# Point mutations in a minibinder against an ArsR family regulator

The target is an ArsR family transcriptional regulator from Methanosarcinaceae, or possibly one domain of it.

Target sequence: MYPIELANPKITGKWEDFFKVLSDETRLRILMLLNQRELCVCEICQILDLPQPKVSRHLAKMRDLDIVRGKKEDQWVFYYLNIADPLFKGIIQQMAENSQHHPLVCKDMEQLAEKESSGTMCARIKDKIGENS

Starting binder sequence: GEEELEKVIRELARLLFENAKSFSQTYIYGKLIAAFLKHVKKDGNAFKKLKELVEKGDVKEIIKYLIKIKRKIEEEDQ

All structures and outcomes here are computed, coming from structural prediction rather than from any assay.

## A to V at position 13

The binder's A13 lies in helix 1, where its methyl group rests against the target's F19 and L87. Replacing it with valine gives a mutant that ranks lower than the starting design.

V13 keeps these neighbours and also reaches the target's I91. Nearby, the binder's F17 gains a backbone hydrogen bond with the target's Q94 but leaves L22, while the binder's K41 loses its packing against the target's T12. The branched side chain probably takes more room than the site offers and disturbs the fit around it.

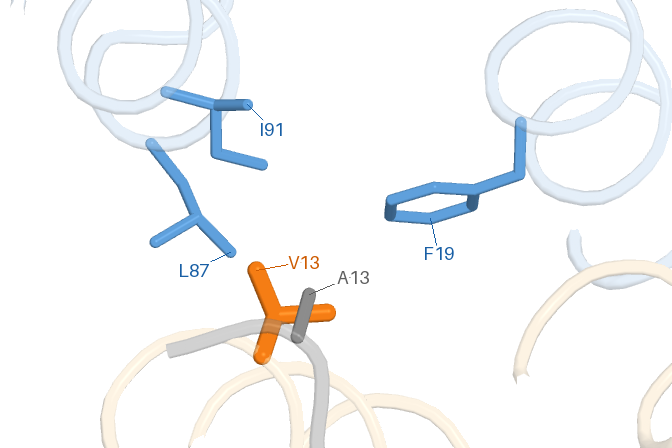
A to V at position 13, with the old side chain in gray, the new one in orange and the target's F19, L87 and I91 in blue. In every panel, a dashed line is a polar contact in that particular model; a bond that most other predictions lack is treated as absent in the text.

## N to I at position 45

In helix 3, the binder's N45 only grazes the target's M1. A mutation to isoleucine leaves the ranking essentially unchanged. I45 makes no lasting contact with the target, so its hydrophobic surface seems to have nothing to bury against. The mutation is not kept.

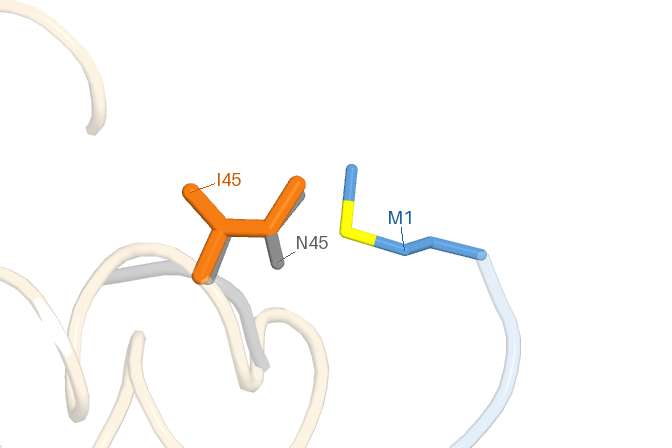
N to I at position 45, shown with the target's M1.

## A to L at position 13

This mutant replaces A13, next to the target's F19 and L87, with leucine, which is longer than valine and branches farther from the backbone. It is predicted to destabilize the complex severely.

L13 touches the same residues as alanine, and the binder's F17 again loses the target's L22. Since leucine fares worse than valine, size is the likely problem: extra bulk may hold helix 1 away from the surface it should cover.

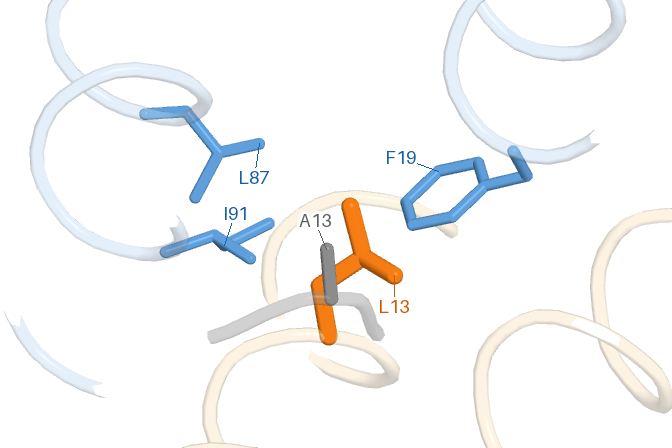
A to L at position 13, shown with the target's F19, L87 and I91.

## V to I at position 40

The binder's V40, in helix 2, has a marginal contact with the target's T12. Isoleucine adds one carbon, and the mutant ranks about level with the starting design. I40 brushes the target's A7 instead, which suggests that the position is too peripheral for a small increase in size to matter. Valine stays.

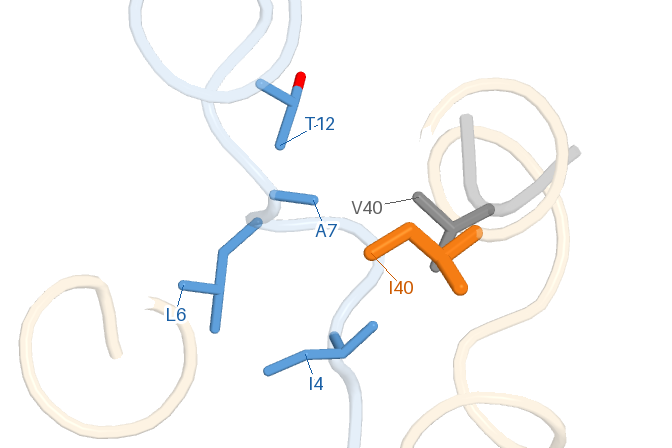
V to I at position 40, shown with the target's I4, L6, A7 and T12.

## F to V at position 17

The ring of the binder's F17 extends from helix 1 to a hydrophobic patch formed by the target's F19, L22 and I91. With valine in its place, the design ranks lower.

V17 retains I91 and meets Q94, but no longer reaches F19 or L22. Elsewhere, the binder's F23 picks up the target's M32, and the binder's K41 stops packing against T12. Position 17 appears to need a long reach into the patch, although position 13, one helical turn away, suffers from added bulk.

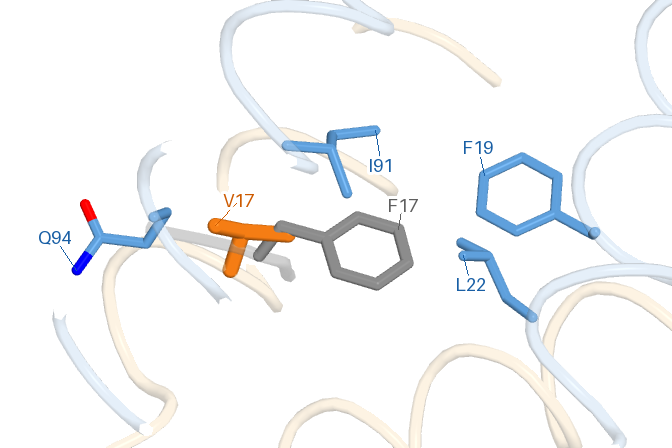
F to V at position 17, shown with the target's F19, L22, I91 and Q94.

## K to R at position 31

The binder's K31, in helix 2, lies against the target's S23. Substituting arginine makes no appreciable difference to the ranking. R31 also rests on S23, and the two long, positively charged side chains seem interchangeable here. Lysine is retained.

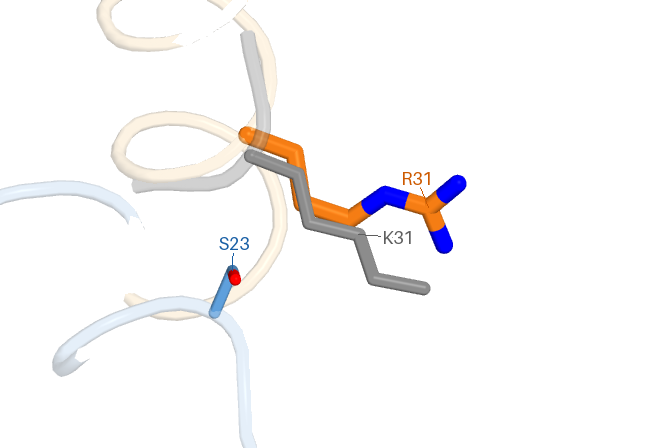
K to R at position 31, shown with the target's S23.

## K to N at position 21

From the loop between helices 1 and 2, the binder's K21 makes only glancing contact with the target's N98. The asparagine mutant ranks much like the starting design. N21 is just as loosely associated with N98, so neither length nor charge appears to count for much, and the mutation is set aside.

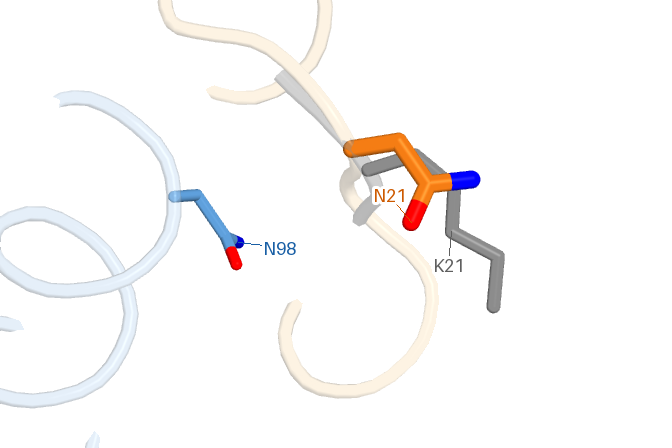
K to N at position 21, shown with the target's N98.

## A to D at position 13

Here aspartate replaces the binder's A13, bringing a negative charge to the position beside the target's F19 and L87. The mutant ranks far lower.

D13 loses these contacts and lies against the target's I91. The salt bridge from the binder's R10 to the target's D85 disappears, as does the contact from the binder's F17 to L22. A carboxylate is costly to strip of water among nonpolar groups, which probably adds to the crowding inferred for valine and leucine. Every replacement tried here is larger than alanine, and each pulls F17 off L22.

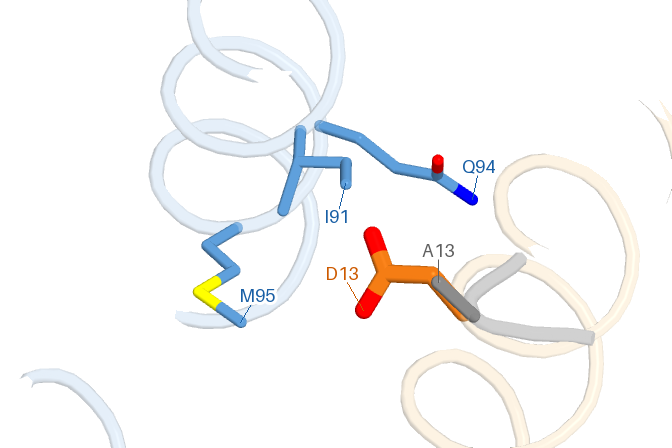
A to D at position 13, with the old binder laid onto the new pose and the target's I91, Q94 and M95 drawn.

## I to K at position 33

The binder's I33, in helix 2, sits against the aromatic ring of the target's F19. Changing it to lysine is predicted to destabilize the complex greatly.

The mutant cannot be placed on the target with confidence, so its contacts are unknown. A plausible explanation is that lysine removes a snug hydrophobic partner for F19 and puts a charge where water would normally be excluded. The starting design is still the best design so far.

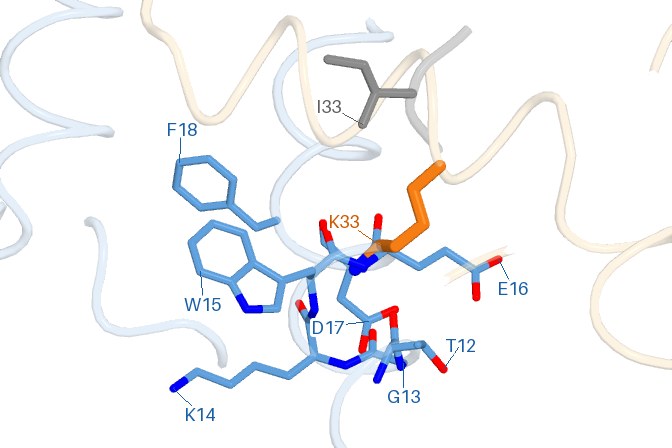
I to K at position 33, with the mutant laid onto the earlier design's pose and the target's T12, G13, K14, W15, E16, D17 and F18 drawn.

## Q to E at position 25

The binder's Q25, early in helix 2, has no persistent contact with the target. Glutamate preserves its shape and adds a negative charge. This mutant ranks higher and becomes the best design so far.

The new glutamate makes no persistent contact either. The binder's F23 gains a backbone hydrogen bond with the target's H102, while its R10 loses the salt bridge to D85 and its F17 loses L22. These changes do not explain the improvement. An indirect effect is possible, since acidic residues tend to suit the start of a helix.

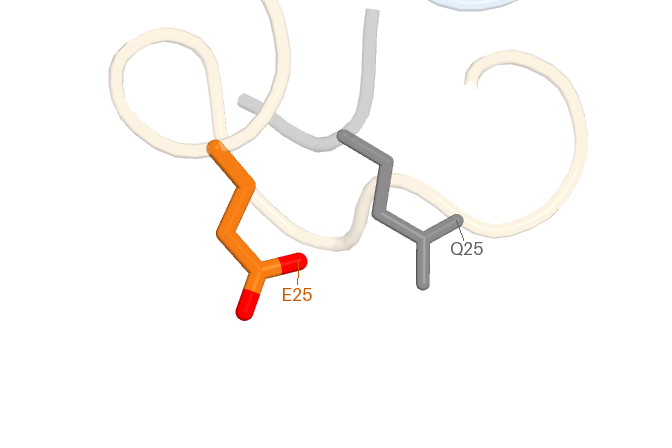
Q to E at position 25, with no target residue near enough to be drawn.

## K to L at position 48

The binder's K48 belongs to helix 3 and does not engage the target consistently. With leucine there, the mutant ranks alongside the best design so far. L48 finds no regular partner either, so this hydrophobic residue, like isoleucine at position 45, appears to add nothing to the interface. It is not adopted.

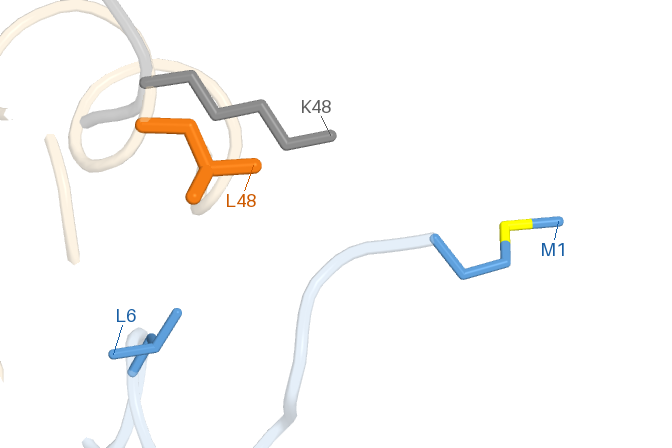
K to L at position 48, shown with the target's M1 and L6.

## S to T at position 22

The binder's loop residue S22 just skims the target's H102. Threonine keeps the hydroxyl and adds a methyl group, with no clear effect on the ranking. T22 remains at the fringe of H102. A backbone hydrogen bond between the binder's A20 and the target's N98 is lost, apparently at little cost. Serine stays.

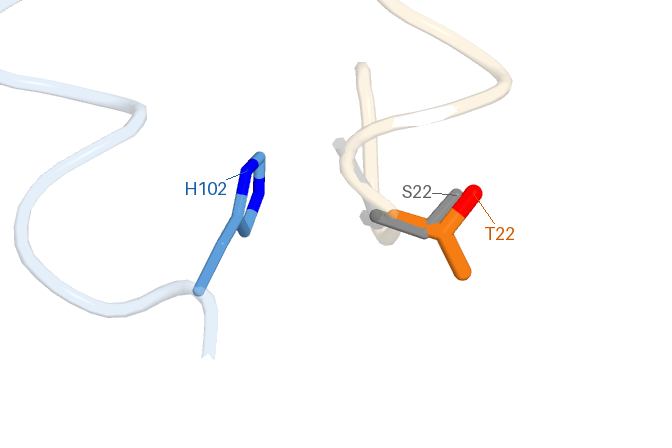
S to T at position 22, shown with the target's H102.

## G to A at position 30

Lacking a side chain, the binder's G30 in helix 2 makes only faint contact with the target's F19 and S23. A mutation to alanine is predicted to stabilize the complex and is carried forward with Q to E at position 25.

A30 settles against the target's L22 and S23. Its methyl group probably fills a small gap, and alanine also favors a helix more than glycine does. The gain comes even though the binder's A13 loses F19, and its A20 and F23 lose their backbone hydrogen bonds with the target's N98 and H102.

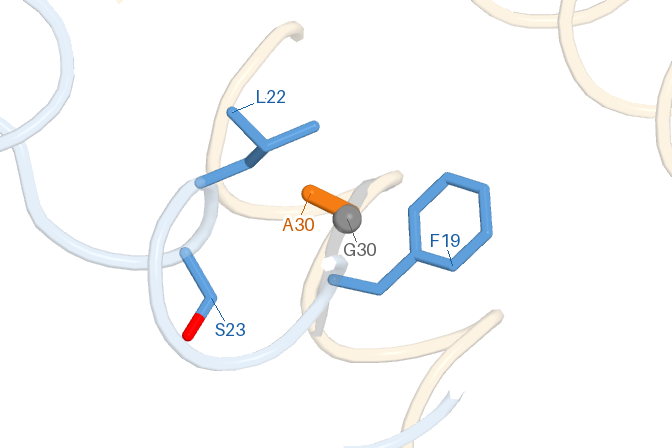
G to A at position 30, shown with the target's F19, L22 and S23.

## A to V at position 30

Valine now replaces the newly introduced A30, enlarging the side chain that meets the target's L22 and S23. The result ranks lower, so alanine remains.

V30 adds the target's F19 to its contacts. New hydrogen bonds link the binder's F17 to Q94 and its Y27 to S23, and its F23 meets N98. However, the binder's E2 loses a hydrogen bond to the target's N8, and its A34 leaves K20. Additional contacts need not mean a better fit: the gap seems sized for a methyl group, and valine is also less suited to a helix.

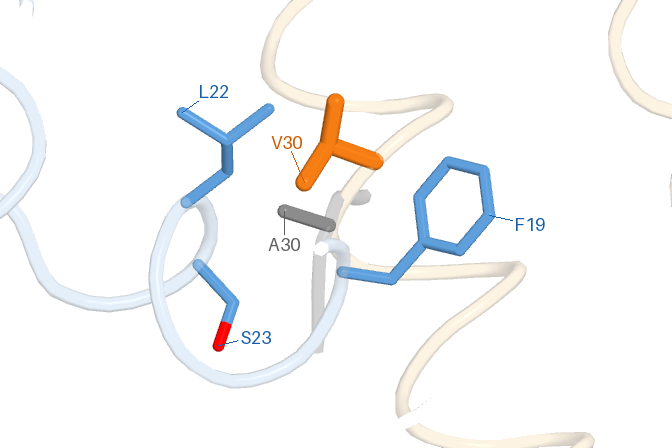
A to V at position 30, shown with the target's F19, L22 and S23.

## L to Y at position 37

Farther along helix 2, the binder's L37 nestles against the target's W15, E16 and F19. The tyrosine mutant ranks far below the best design so far.

The binder shifts on the target, and Y37 touches T12, W15 and E16 but not F19. The binder's L5 loses W15, its E2 loses N8 and its Y27 loses the target's E25, while its R10 gains W15 and its F17 gains a backbone hydrogen bond with Q94. The long, rigid ring probably cannot fit where leucine does, forcing rearrangement across the interface.

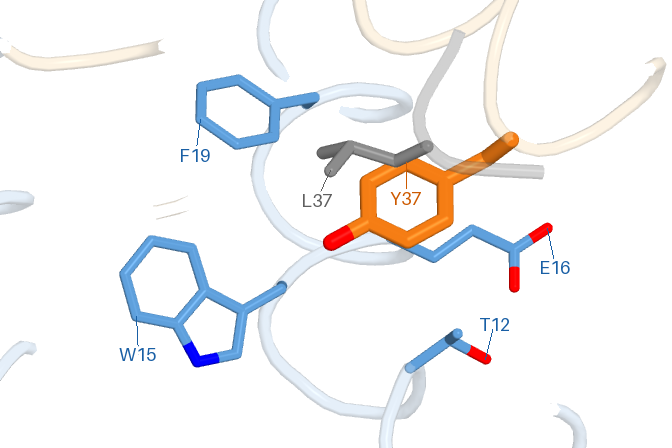
L to Y at position 37, shown with the target's T12, W15, E16 and F19.

## E to N at position 18

The binder's E18, in helix 1, lightly touches the target's Q94. Exchanging it for asparagine leaves the design ranked about where it was. N18 does form hydrogen bonds with the target's Q94 and N98, but such bonds at an exposed edge may do little more than replace those with water. The mutation is not kept.

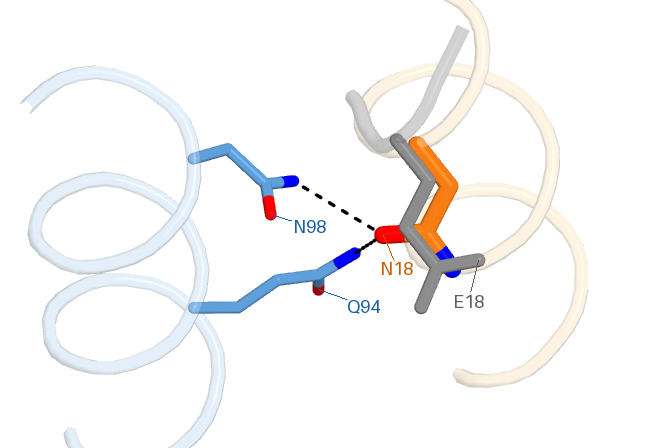
E to N at position 18, shown with the target's Q94 and N98.

## Y to V at position 27

The binder's Y27, in helix 2, lies across the target's S23, E25 and L28. Valine is much smaller and has no hydroxyl. The mutant ranks higher and becomes the best design so far.

V27 rests against the target's S23 and D24. The binder's A13 regains F19, its F17 regains L22, and its K31 forms a backbone hydrogen bond with S23. In exchange, the binder's E2 loses N8, its F23 loses H102 and its A34 loses K20. Removing the bulky ring may let the helices settle more closely onto the hydrophobic patch.

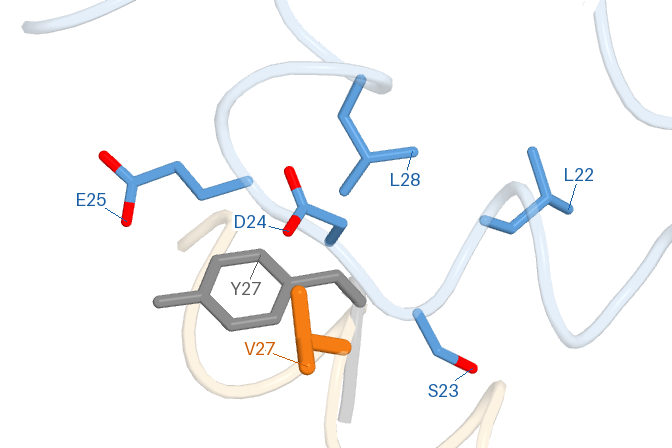
Y to V at position 27, shown with the target's L22, S23, D24, E25 and L28.

## The resulting design

The best design overall combines Q to E at position 25, G to A at position 30 and Y to V at position 27. It ranks far higher than the starting design, and its interface is predicted with confidence.

Final binder sequence: GEEELEKVIRELARLLFENAKSFSETVIYAKLIAAFLKHVKKDGNAFKKLKELVEKGDVKEIIKYLIKIKRKIEEEDQ

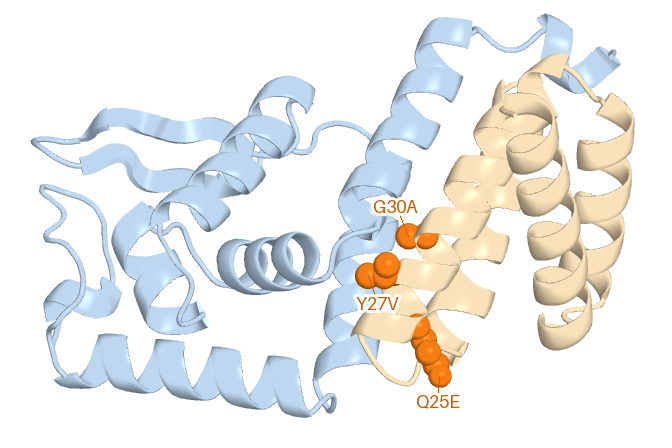
The whole final complex, with the target in pale blue, the binder in pale orange and the side chains that differ from the start as orange spheres.

## What this target wants from a binder

The predictions favor close hydrophobic packing by helices 1 and 2 around the target's F19, which is met by the binder's I9, A13, F17, I33, A34 and L37. Position 17 benefits from a large nonpolar side chain that also reaches the target's L22, I91 and M95. Positions 33 and 37 suit aliphatic residues, namely isoleucine and leucine. Alanine is the preferred residue among those tried at positions 13 and 30, and compact valine is preferred to tyrosine at position 27, beside the target's S23 and D24. Glutamate is favored at binder position 25 for reasons that remain unclear.

Other modelled contacts were not tested by mutation. At one end, the binder's F23 and T26 cover a surface that includes the target's L28, M32, M95 and V105. At the other, the binder's L5 and E6 lie against the target's W15, and its K41 forms a salt bridge with E16.

The predictions argue against charge at binder positions 13 and 33, anything bulkier than alanine at 13 and 30, shortening F17, and tyrosine at 37. The mutations tried at positions 18, 21, 22, 31, 40, 45 and 48 make little difference, suggesting that side-chain fit around the central patch matters more than extra contacts at the rim.